# Substitutions in a minibinder against a clostridial acetyltransferase

The target was a predicted acetyltransferase from Clostridia.

Target sequence: MLELIPRNPSYMKGYKEYCQEFWDNNITWFKPTNPINIDANWFERTADWYSKKEKGLIQGCAKSFHYWAVDDDKFIGEFQLRPELDDELMMGIGSVGYSVRVSEWGKGYGKEILKQGLEIAKEFHLERVLLTINDDNVVSSHICEMCGGRLMDKVTVETEDEGVHVKRRYWIYL

Starting binder: MSDDDEGVEFEVRRVLRESPDPDDPNPIREVFIVVATYRDKDGKRKTVLGLTDRPLDASPEVLEDLLRRVRAVVRRLRRR

Computed backbone of the complex, before any changes:
Amino acid sequence: MLELIPRNPSYMKGYKEYCQEFWDNNITWFKPTNPINIDANWFERTADWYSKKEKGLIQGCAKSFHYWAVDDDKFIGEFQLRPELDDELMMGIGSVGYSVRVSEWGKGYGKEILKQGLEIAKEFHLERVLLTINDDNVVSSHICEMCGGRLMDKVTVETEDEGVHVKRRYWIYL
Amino acid sequence: MSDDDEGVEFEVRRVLRESPDPDDPNPIREVFIVVATYRDKDGKRKTVLGLTDRPLDASPEVLEDLLRRVRAVVRRLRRR
């Protein structure tokens, strides 16, 4: 059964494999930690950084909470929650985000992660959450809509990495 | 005052964005955001967003290039 848990060192092997899968597949719209940087001390070395993110103590960063999605002993993906919405969040990063390791795509994990993540958002007493999803990512748009997403608008985005592309902005009311 | 840009509102913002990698020696990146808004032929509000994600050497030349690219995207979309 899939669970969202706080980051946990017993899943580090799976986490590194997840990162490697995104880097090996040259996924341009999401890059987790570069796996070359994940050594035996990485979890301990980064613990303070993630603690500070949860407390809103990193200058220029929105307060954020980070969860790992696991299914028994298997690492599946991540969920992030940014409970304090501002103009920057509305411009492109959203209140919530999730990702599923590439080797586990197409198995329904994305929907389950989002469903459980919305329950976490309710525990933060959020009225609604914002998701931004690439327009050509039909699977993620469908998952968002199945979870109650209502399309706010579409924004054309130009970046050096992706060129010109379109993002959908969805509200999910809790 | 080009007719191509008539009715387009431009906003330029300099913002900080976090690196997805906590080991990045520059964990916070400085980027320009250009926001262009206009109404399409049906009167619907449209937004074009341009971003730089280069490290902290934001210069007038980088901003001007980003503005040119965003203007080109807006013009292309409005002609369709």
């Amino acid at each position: 059964m899939l669970e969202l848990i706080p980051r946990n060192p017993s899943y580090m092997k799976g986490y590194k494999e997840y990162c490697q899968e995104f880097w090996d597949n040259n996924i341009t719209w999401f890059k987790p930690t570069n796996p070359i940087n994940i050594d035996a001390n990485w979890f301990e070395r980064t613990a303070d950084w993630y603690s500070k993110k949860e407390k809103g103590l990193i200058q220029g960063c929105a307060k954020s909470f980070h969860y790992w999605a696991v299914d028994d002993d298997k690492f599946i993906g991540e969920f992030q929650l940014r409970p304090e919405l501002d103009d920057e969040l509305m411009m492109g990063i959203g209140s919530v985000g999730y990702s599923v390791r590439v080797s586990e795509w197409g198995k329904g994990y994305g929907k389950e992660i989002l469903k459980q993540g919305l329950e976490i958002a309710k525990e933060f007493h959020l009225e609604r959450v914002l998701l931004t999803i690439n327009d050509d990512n039909v699977v993620s748009s469908h998952i968002c809509e199945m979870c109650g997403g209502r399309l706010m608008d579409k924004v054309t985005v130009e970046t050096e990495d992706e060129g010109v592309h379109v993002k959908r902005r969805y509200w999910i009311y809790l | 005052m080009s007719d191509d840009d008539e009715g387009v509102e431009f906003e330029v913002r300099r913002v900080l964005r976090e690196s997805p990698d906590p080991d990045d020696p520059n964990p916070i990146r400085e980027v320009f955001i250009v926001v262009a808004t206009y109404r399409d032929k049906d009167g619907k509000r449209k937004t074009v967003l341009g971003l730089t994600d280069r490290p902290l050497d934001a210069s007038p030349e980088v901003l001007e290039d980003l503005l040119r690219r965003v203007r080109a995207v807006v013009r292309r979309l409005r002609r369709r």

Every structure and binding outcome here was computed, and nothing was measured.

## Step 1: P22→L + D23→S + T47→W

In the binder's loop, P22 rested against target W42, T46, W49 and Y50, while D23 hydrogen-bonded to target W42 and formed a salt bridge with R45. Binder T47, in strand 3, met target V155 and made a backbone hydrogen bond with T156.

The substitutions were predicted to diminish binding. Leucine lost target W42, serine turned to N37, and tryptophan moved to M91. Losing the salt bridge and backbone bond may have outweighed these new contacts.

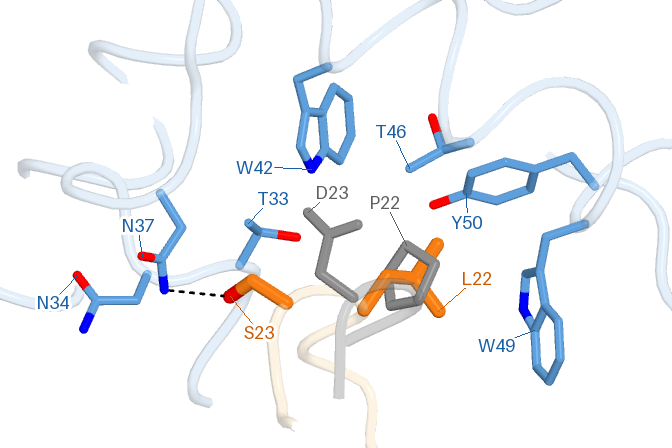
P22→L and D23→S near target N37, W42, T46, W49 and Y50, with old side chains gray, new ones orange and target residues blue. Throughout, dashed lines are the polar contacts of just the one model drawn; the text counts only contacts that most of the models share.

## Step 2: R13→E + R69→Q

Binder R13, in strand 1, grazed target M91, and R69, in the helix, formed a salt bridge with target E158.

This pair was computed to be strongly unfavorable. No reliable complex emerged, possibly because both substitutions removed positive charge facing an acidic surface.

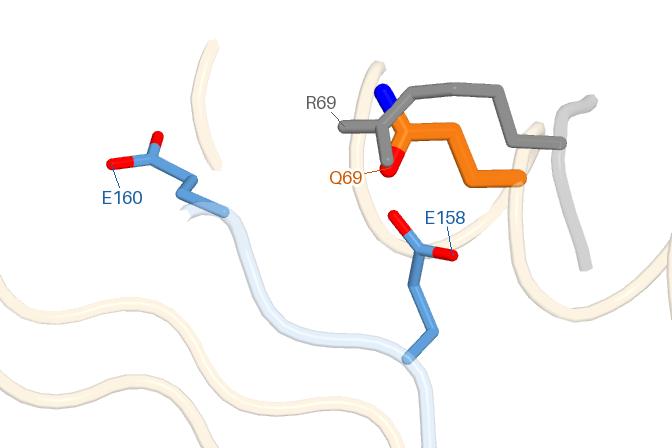
R69→Q with target E158 and E160.

## Step 3: V48→S + R54→A

On binder strand 3, V48 touched target T156 and R54 paired with target E160.

The variant badly underperformed the starting design in silico and could not be placed with confidence. Alanine cannot form a salt bridge, and serine favors strands less than valine does, so either could have contributed.

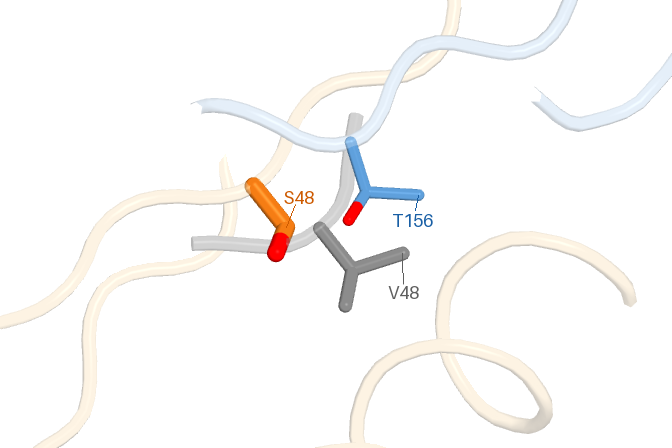
V48→S with target T156.

## Step 4: E18→L + D21→S + D23→N

These binder acids all had polar partners on the target: E18, in strand 1, with K53, and the loop's D21 and D23 with N37 and R45, respectively.

Predicted binding fell sharply, and the binding mode became uncertain. Neutralizing this stretch probably removed its attraction to target K53 and R45.

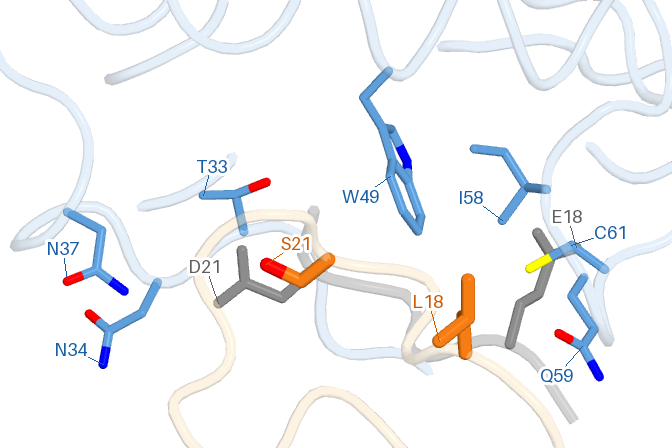
E18→L and D21→S near target T33, N37, W49 and C61.

## Step 5: D23→N + V73→A

Binder D23 engaged target W42 and R45, while V73, in the helix, lay against target V164.

The design was predicted to bind far more weakly, with no dependable placement. Asparagine lacks aspartate's charge and alanine offers less hydrophobic surface, so separate parts of the interface may have suffered together.

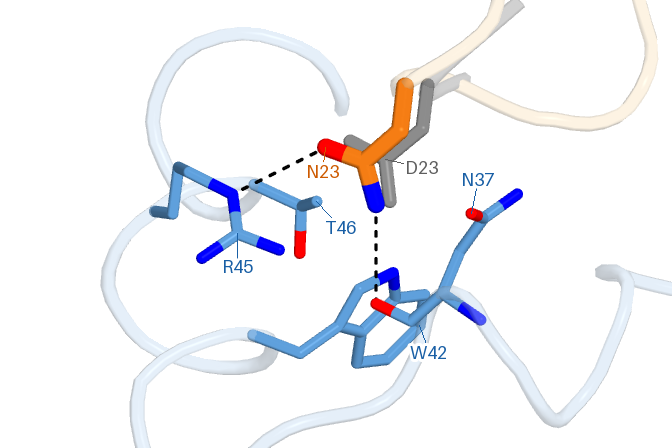
D23→N near target N37, W42, R45 and T46.

## Step 6: R17→Y + P20→E + L77→I

Binder R17, in strand 1, had no consistent partner. P20, in the loop, brushed target K31 and T33, and L77, in the helix, touched target T156.

The combination underperformed in silico. Tyrosine found no steady partner either, glutamate made only glancing contacts, and isoleucine kept target T156. Binder R54 lost its packing against target E160, but the contacts offered no clear explanation.

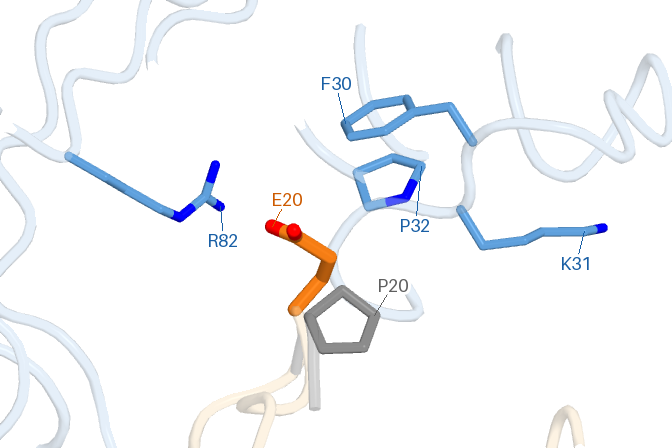
P20→E near target F30, K31, P32 and R82.

## Step 7: L49→I + V73→I

Binder L49, in strand 3, nestled against target M91, V155 and V157 and made backbone hydrogen bonds with T156 and E158. Binder V73 touched target V164.

These substitutions were predicted to boost binding greatly, and both were carried forward into the running best. I49 kept the backbone bonds but lost the side-chain packing, while I73 reached target E158 as well as V164. The binder shifted: R17 met target G60 and C61, and E18 exchanged its K53 salt bridge for a backbone bond with Q59. Isoleucine's strand preference at 49 and extra bulk at 73 may both have helped.

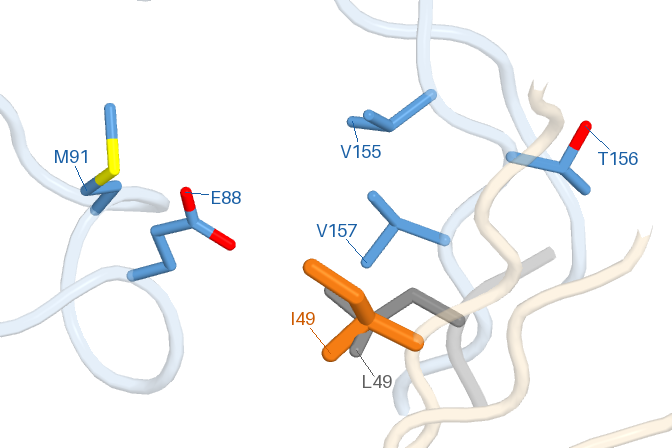
L49→I near target M91, V155, T156 and V157.

## Step 8: L51→R + L66→Y + R69→H

All three binder residues faced target E158: L51 of strand 3 through a backbone bond, and the helix's L66 and R69 through a light touch and a salt bridge, respectively.

The set was computed to be unfavorable against the running best. Arginine kept the backbone bond and touched target T159, while tyrosine and histidine hydrogen-bonded to E158. These bonds may not have compensated for the salt bridge, and a shift also cost the contacts of binder R17.

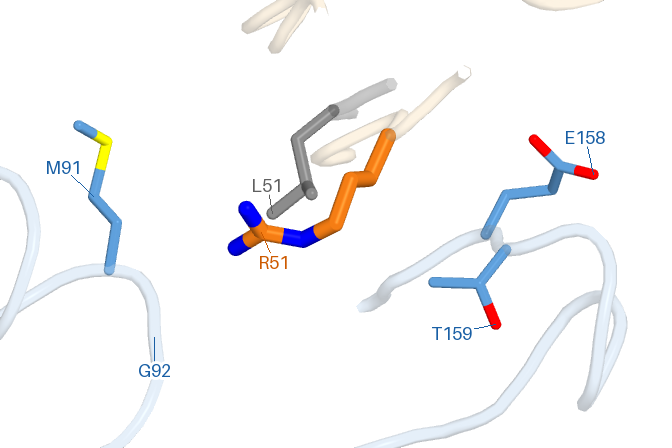
L51→R near target M91, G92, E158 and T159.

## Step 9: L16→Y + E18→Q

In binder strand 1, L16 skimmed target Q59 and G60, while E18 lay against I58 and Q59 and bonded to the latter's backbone.

Much weaker binding was predicted. Tyrosine settled against target G60 and glutamine against C61, but the Q59 bond disappeared and binder R17 lost its contacts. The larger ring may have displaced the strand.

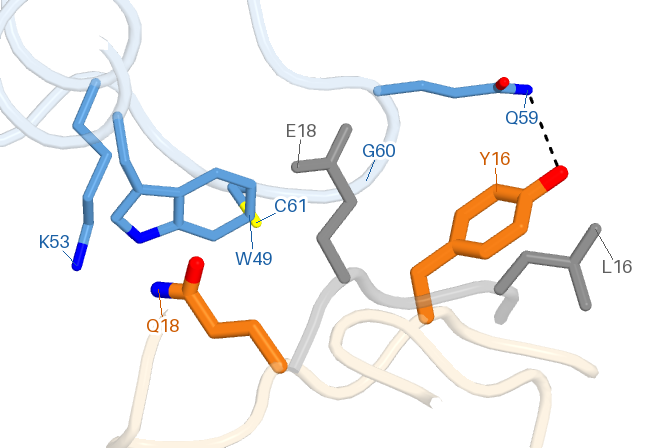
L16→Y and E18→Q, with the two binders superimposed, near target W49, K53, Q59, G60 and C61.

## Step 10: E18→D + D23→N

Binder E18 contacted target I58 and Q59, and D23 paired with target R45.

The variant underperformed the running best in silico. In a shifted pose, aspartate touched target W49 and formed a salt bridge with K53, while asparagine hydrogen-bonded to N37 and R45. These gains apparently did not offset losing the Q59 backbone bond and the R45 charge pair.

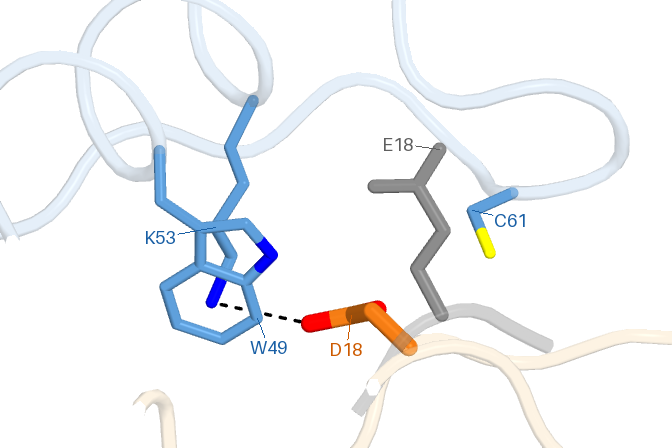
E18→D, with the two binders superimposed, near target W49, K53 and C61.

## Step 11: V15→T + R54→K + L66→V

Binder V15, in strand 1, and L66 had only slight contact with target G60 and E158, respectively. Binder R54 formed a salt bridge with target E160.

Predicted binding was essentially unchanged, and the running best was retained. Lysine preserved the salt bridge, while threonine and valine had no steady partners. Positive charge at 54 thus seemed sufficient, and the lost contacts peripheral.

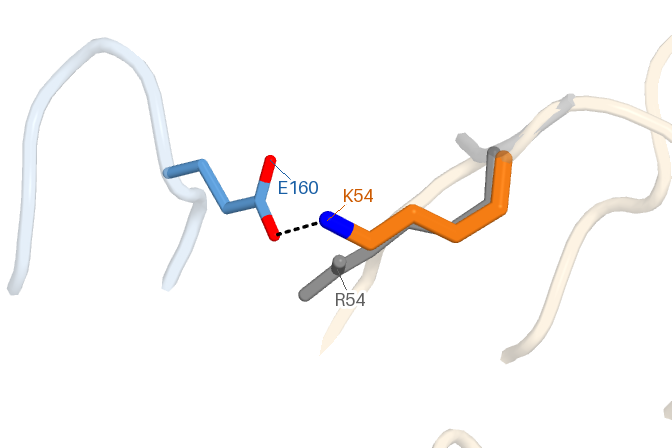
R54→K with target E160.

## Step 12: R17→Y + P22→K + L66→H

Binder R17 lay across target G60 and C61, P22 touched target T46, and L66 grazed target E158.

The computed result was highly unfavorable, with no trustworthy complex. Lysine may have loosened the loop and brought positive charge near target R45, though its effect was not isolated.

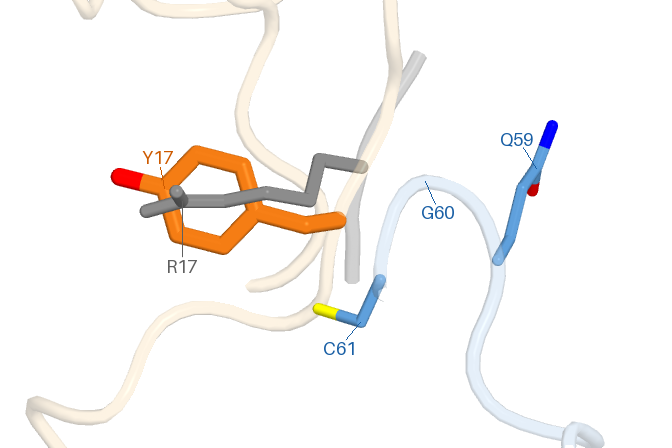
R17→Y, superimposed on the earlier pose, near target Q59, G60 and C61.

## Step 13: R17→L + S19→D + R29→P

Binder R17 contacted target G60 and C61, and the backbone of loop residue S19 hydrogen-bonded to target W49. Binder R29, in strand 2, had no regular partner.

The substitutions were predicted to diminish binding severely, leaving the pose unresolved. Proline lacks a backbone NH and could have disrupted the binder's own sheet.

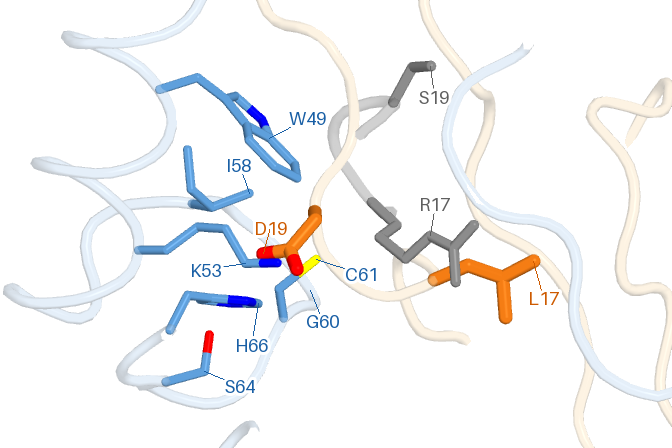
R17→L and S19→D, superimposed on the earlier pose, near target W49, K53, G60 and C61.

## Step 14: E18→R + P20→N + G50→D

Binder E18 met target I58 and Q59, P20 leaned on target W49, and G50, in strand 3, lay just within reach of target E158.

This design underperformed by a wide margin in silico. The pose moved, with arginine bonding to the backbone of target G60 and asparagine to K53. Aspartate sat beside target E158, making charge repulsion a plausible cause.

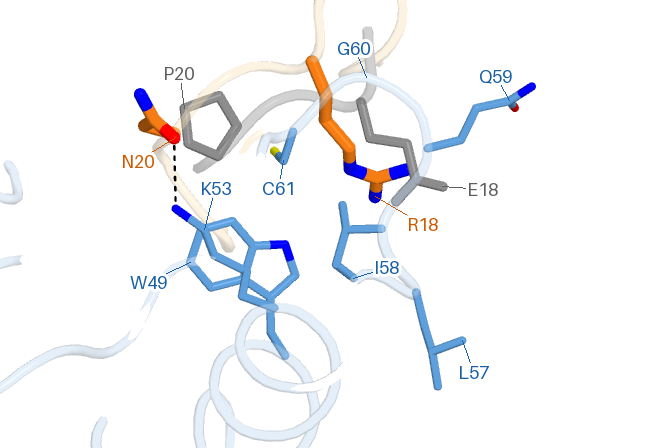
E18→R and P20→N near target W49, K53, I58, G60 and C61.

## Step 15: L16→F + I49→L

Binder L16 brushed target Q59 and G60, and I49 made backbone bonds with target T156 and E158.

The pair was predicted to bind much more weakly. Phenylalanine touched target G60, and leucine regained M91, V155 and V157, yet binder E18 lost its packing against Q59. The result fitted either a preference for isoleucine at 49 or, as in step 9, a poor fit for a ring at 16.

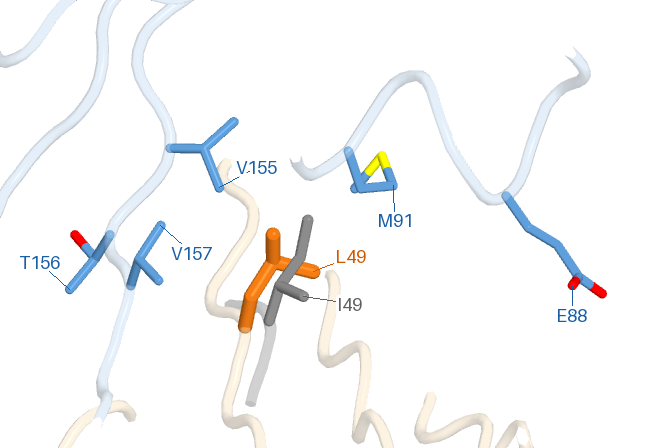
I49→L near target M91, V155, T156 and V157.

## Step 16: P20→I + T52→N

Binder P20 rested on target W49, and T52, in strand 3, hydrogen-bonded to target E160.

The change was computed to be unfavorable. Isoleucine touched target W49 and Y50, while asparagine hardly reached E160. Losing proline's rigidity or threonine's β-branched shape may have been responsible.

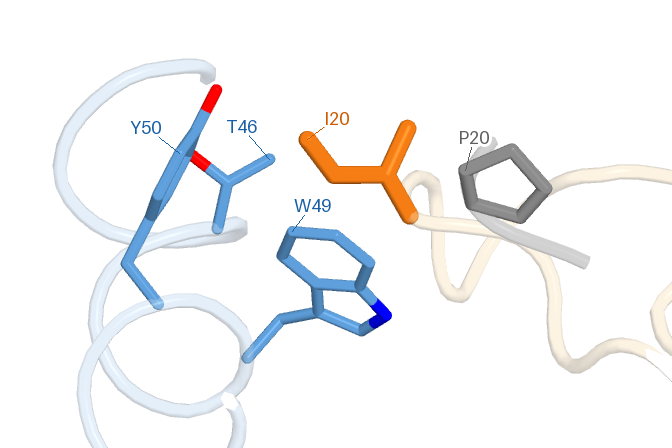
P20→I near target T46, W49 and Y50.

## Step 17: R17→Y + E18→P + T52→V

Binder R17 touched target G60 and C61, E18 engaged target I58 and Q59, and T52 hydrogen-bonded to target E160.

The variant outperformed the running best in silico, and all three substitutions were carried forward. Proline tucked among target W49, K53, I58 and C61, and the backbones of binder S19 and P20 gained hydrogen bonds to target K53 and Y50. Tyrosine only grazed target C61, while valine lay against E160, suggesting that the hydrogen bond there was dispensable. Proline's compact, rigid ring was a plausible source of the gain, though it was not tested alone.

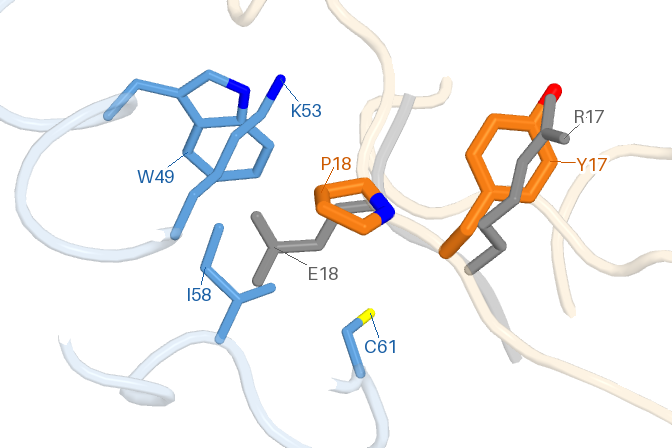
R17→Y and E18→P, with the two binders superimposed, near target W49, K53, I58 and C61.

## Step 18: P22→S + P27→I + T47→S

In the binder loop, P22 touched target T46 and W49, and P27 also met W49. Binder T47 contacted target V155 and bonded to the T156 backbone.

A large drop in binding was predicted. Both loop positions left target W49, and S47 kept its backbone bond but lost V155. Binder P18 also slipped from target K53 and I58, suggesting that the prolines had helped position the loop.

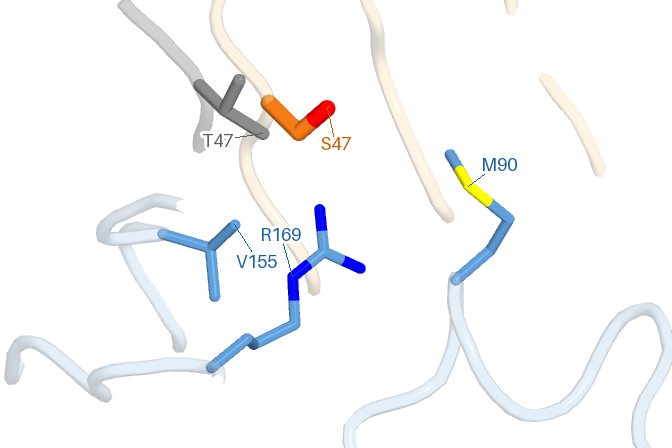
T47→S near target M90, V155 and R169.

## The overall best design

The step 17 design carried R17→Y + E18→P + L49→I + T52→V + V73→I. It was predicted to bind far more tightly than the starting design, with a confidently modelled interface.

Final binder: MSDDDEGVEFEVRRVLYPSPDPDDPNPIREVFIVVATYRDKDGKRKTVIGLVDRPLDASPEVLEDLLRRVRAIVRRLRRR

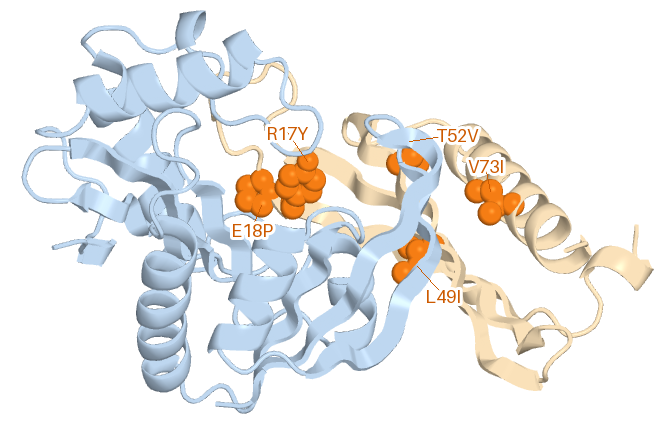
The final complex, with the target pale blue, the binder pale orange and side chains that differ from the start as orange spheres.

## What the predictions favored

Substitutions always came in groups, so preferences at single positions remained inferences.

Along target T156–E158, the predictions favored backbone pairing through binder positions 47, 49 and 51. The best design had β-branched residues at 47, 49 and 52, and isoleucine at 73 against target E158 and V164. Around target W49, they favored a compact, proline-rich segment, with P18, P22 and P27 supplying nonpolar contact and the backbones of S19 and P20 supplying hydrogen bonds.

They also favored complementary charges: binder D23 opposite target R45, binder R69 opposite target E158, and arginine or lysine at 54 opposite target E160.

Designs fared worse when they neutralized those charges, replaced loop prolines, or put an aromatic ring at 16, an acid at 50 or a proline at 29. Additional contacts alone were a poor guide to predicted binding.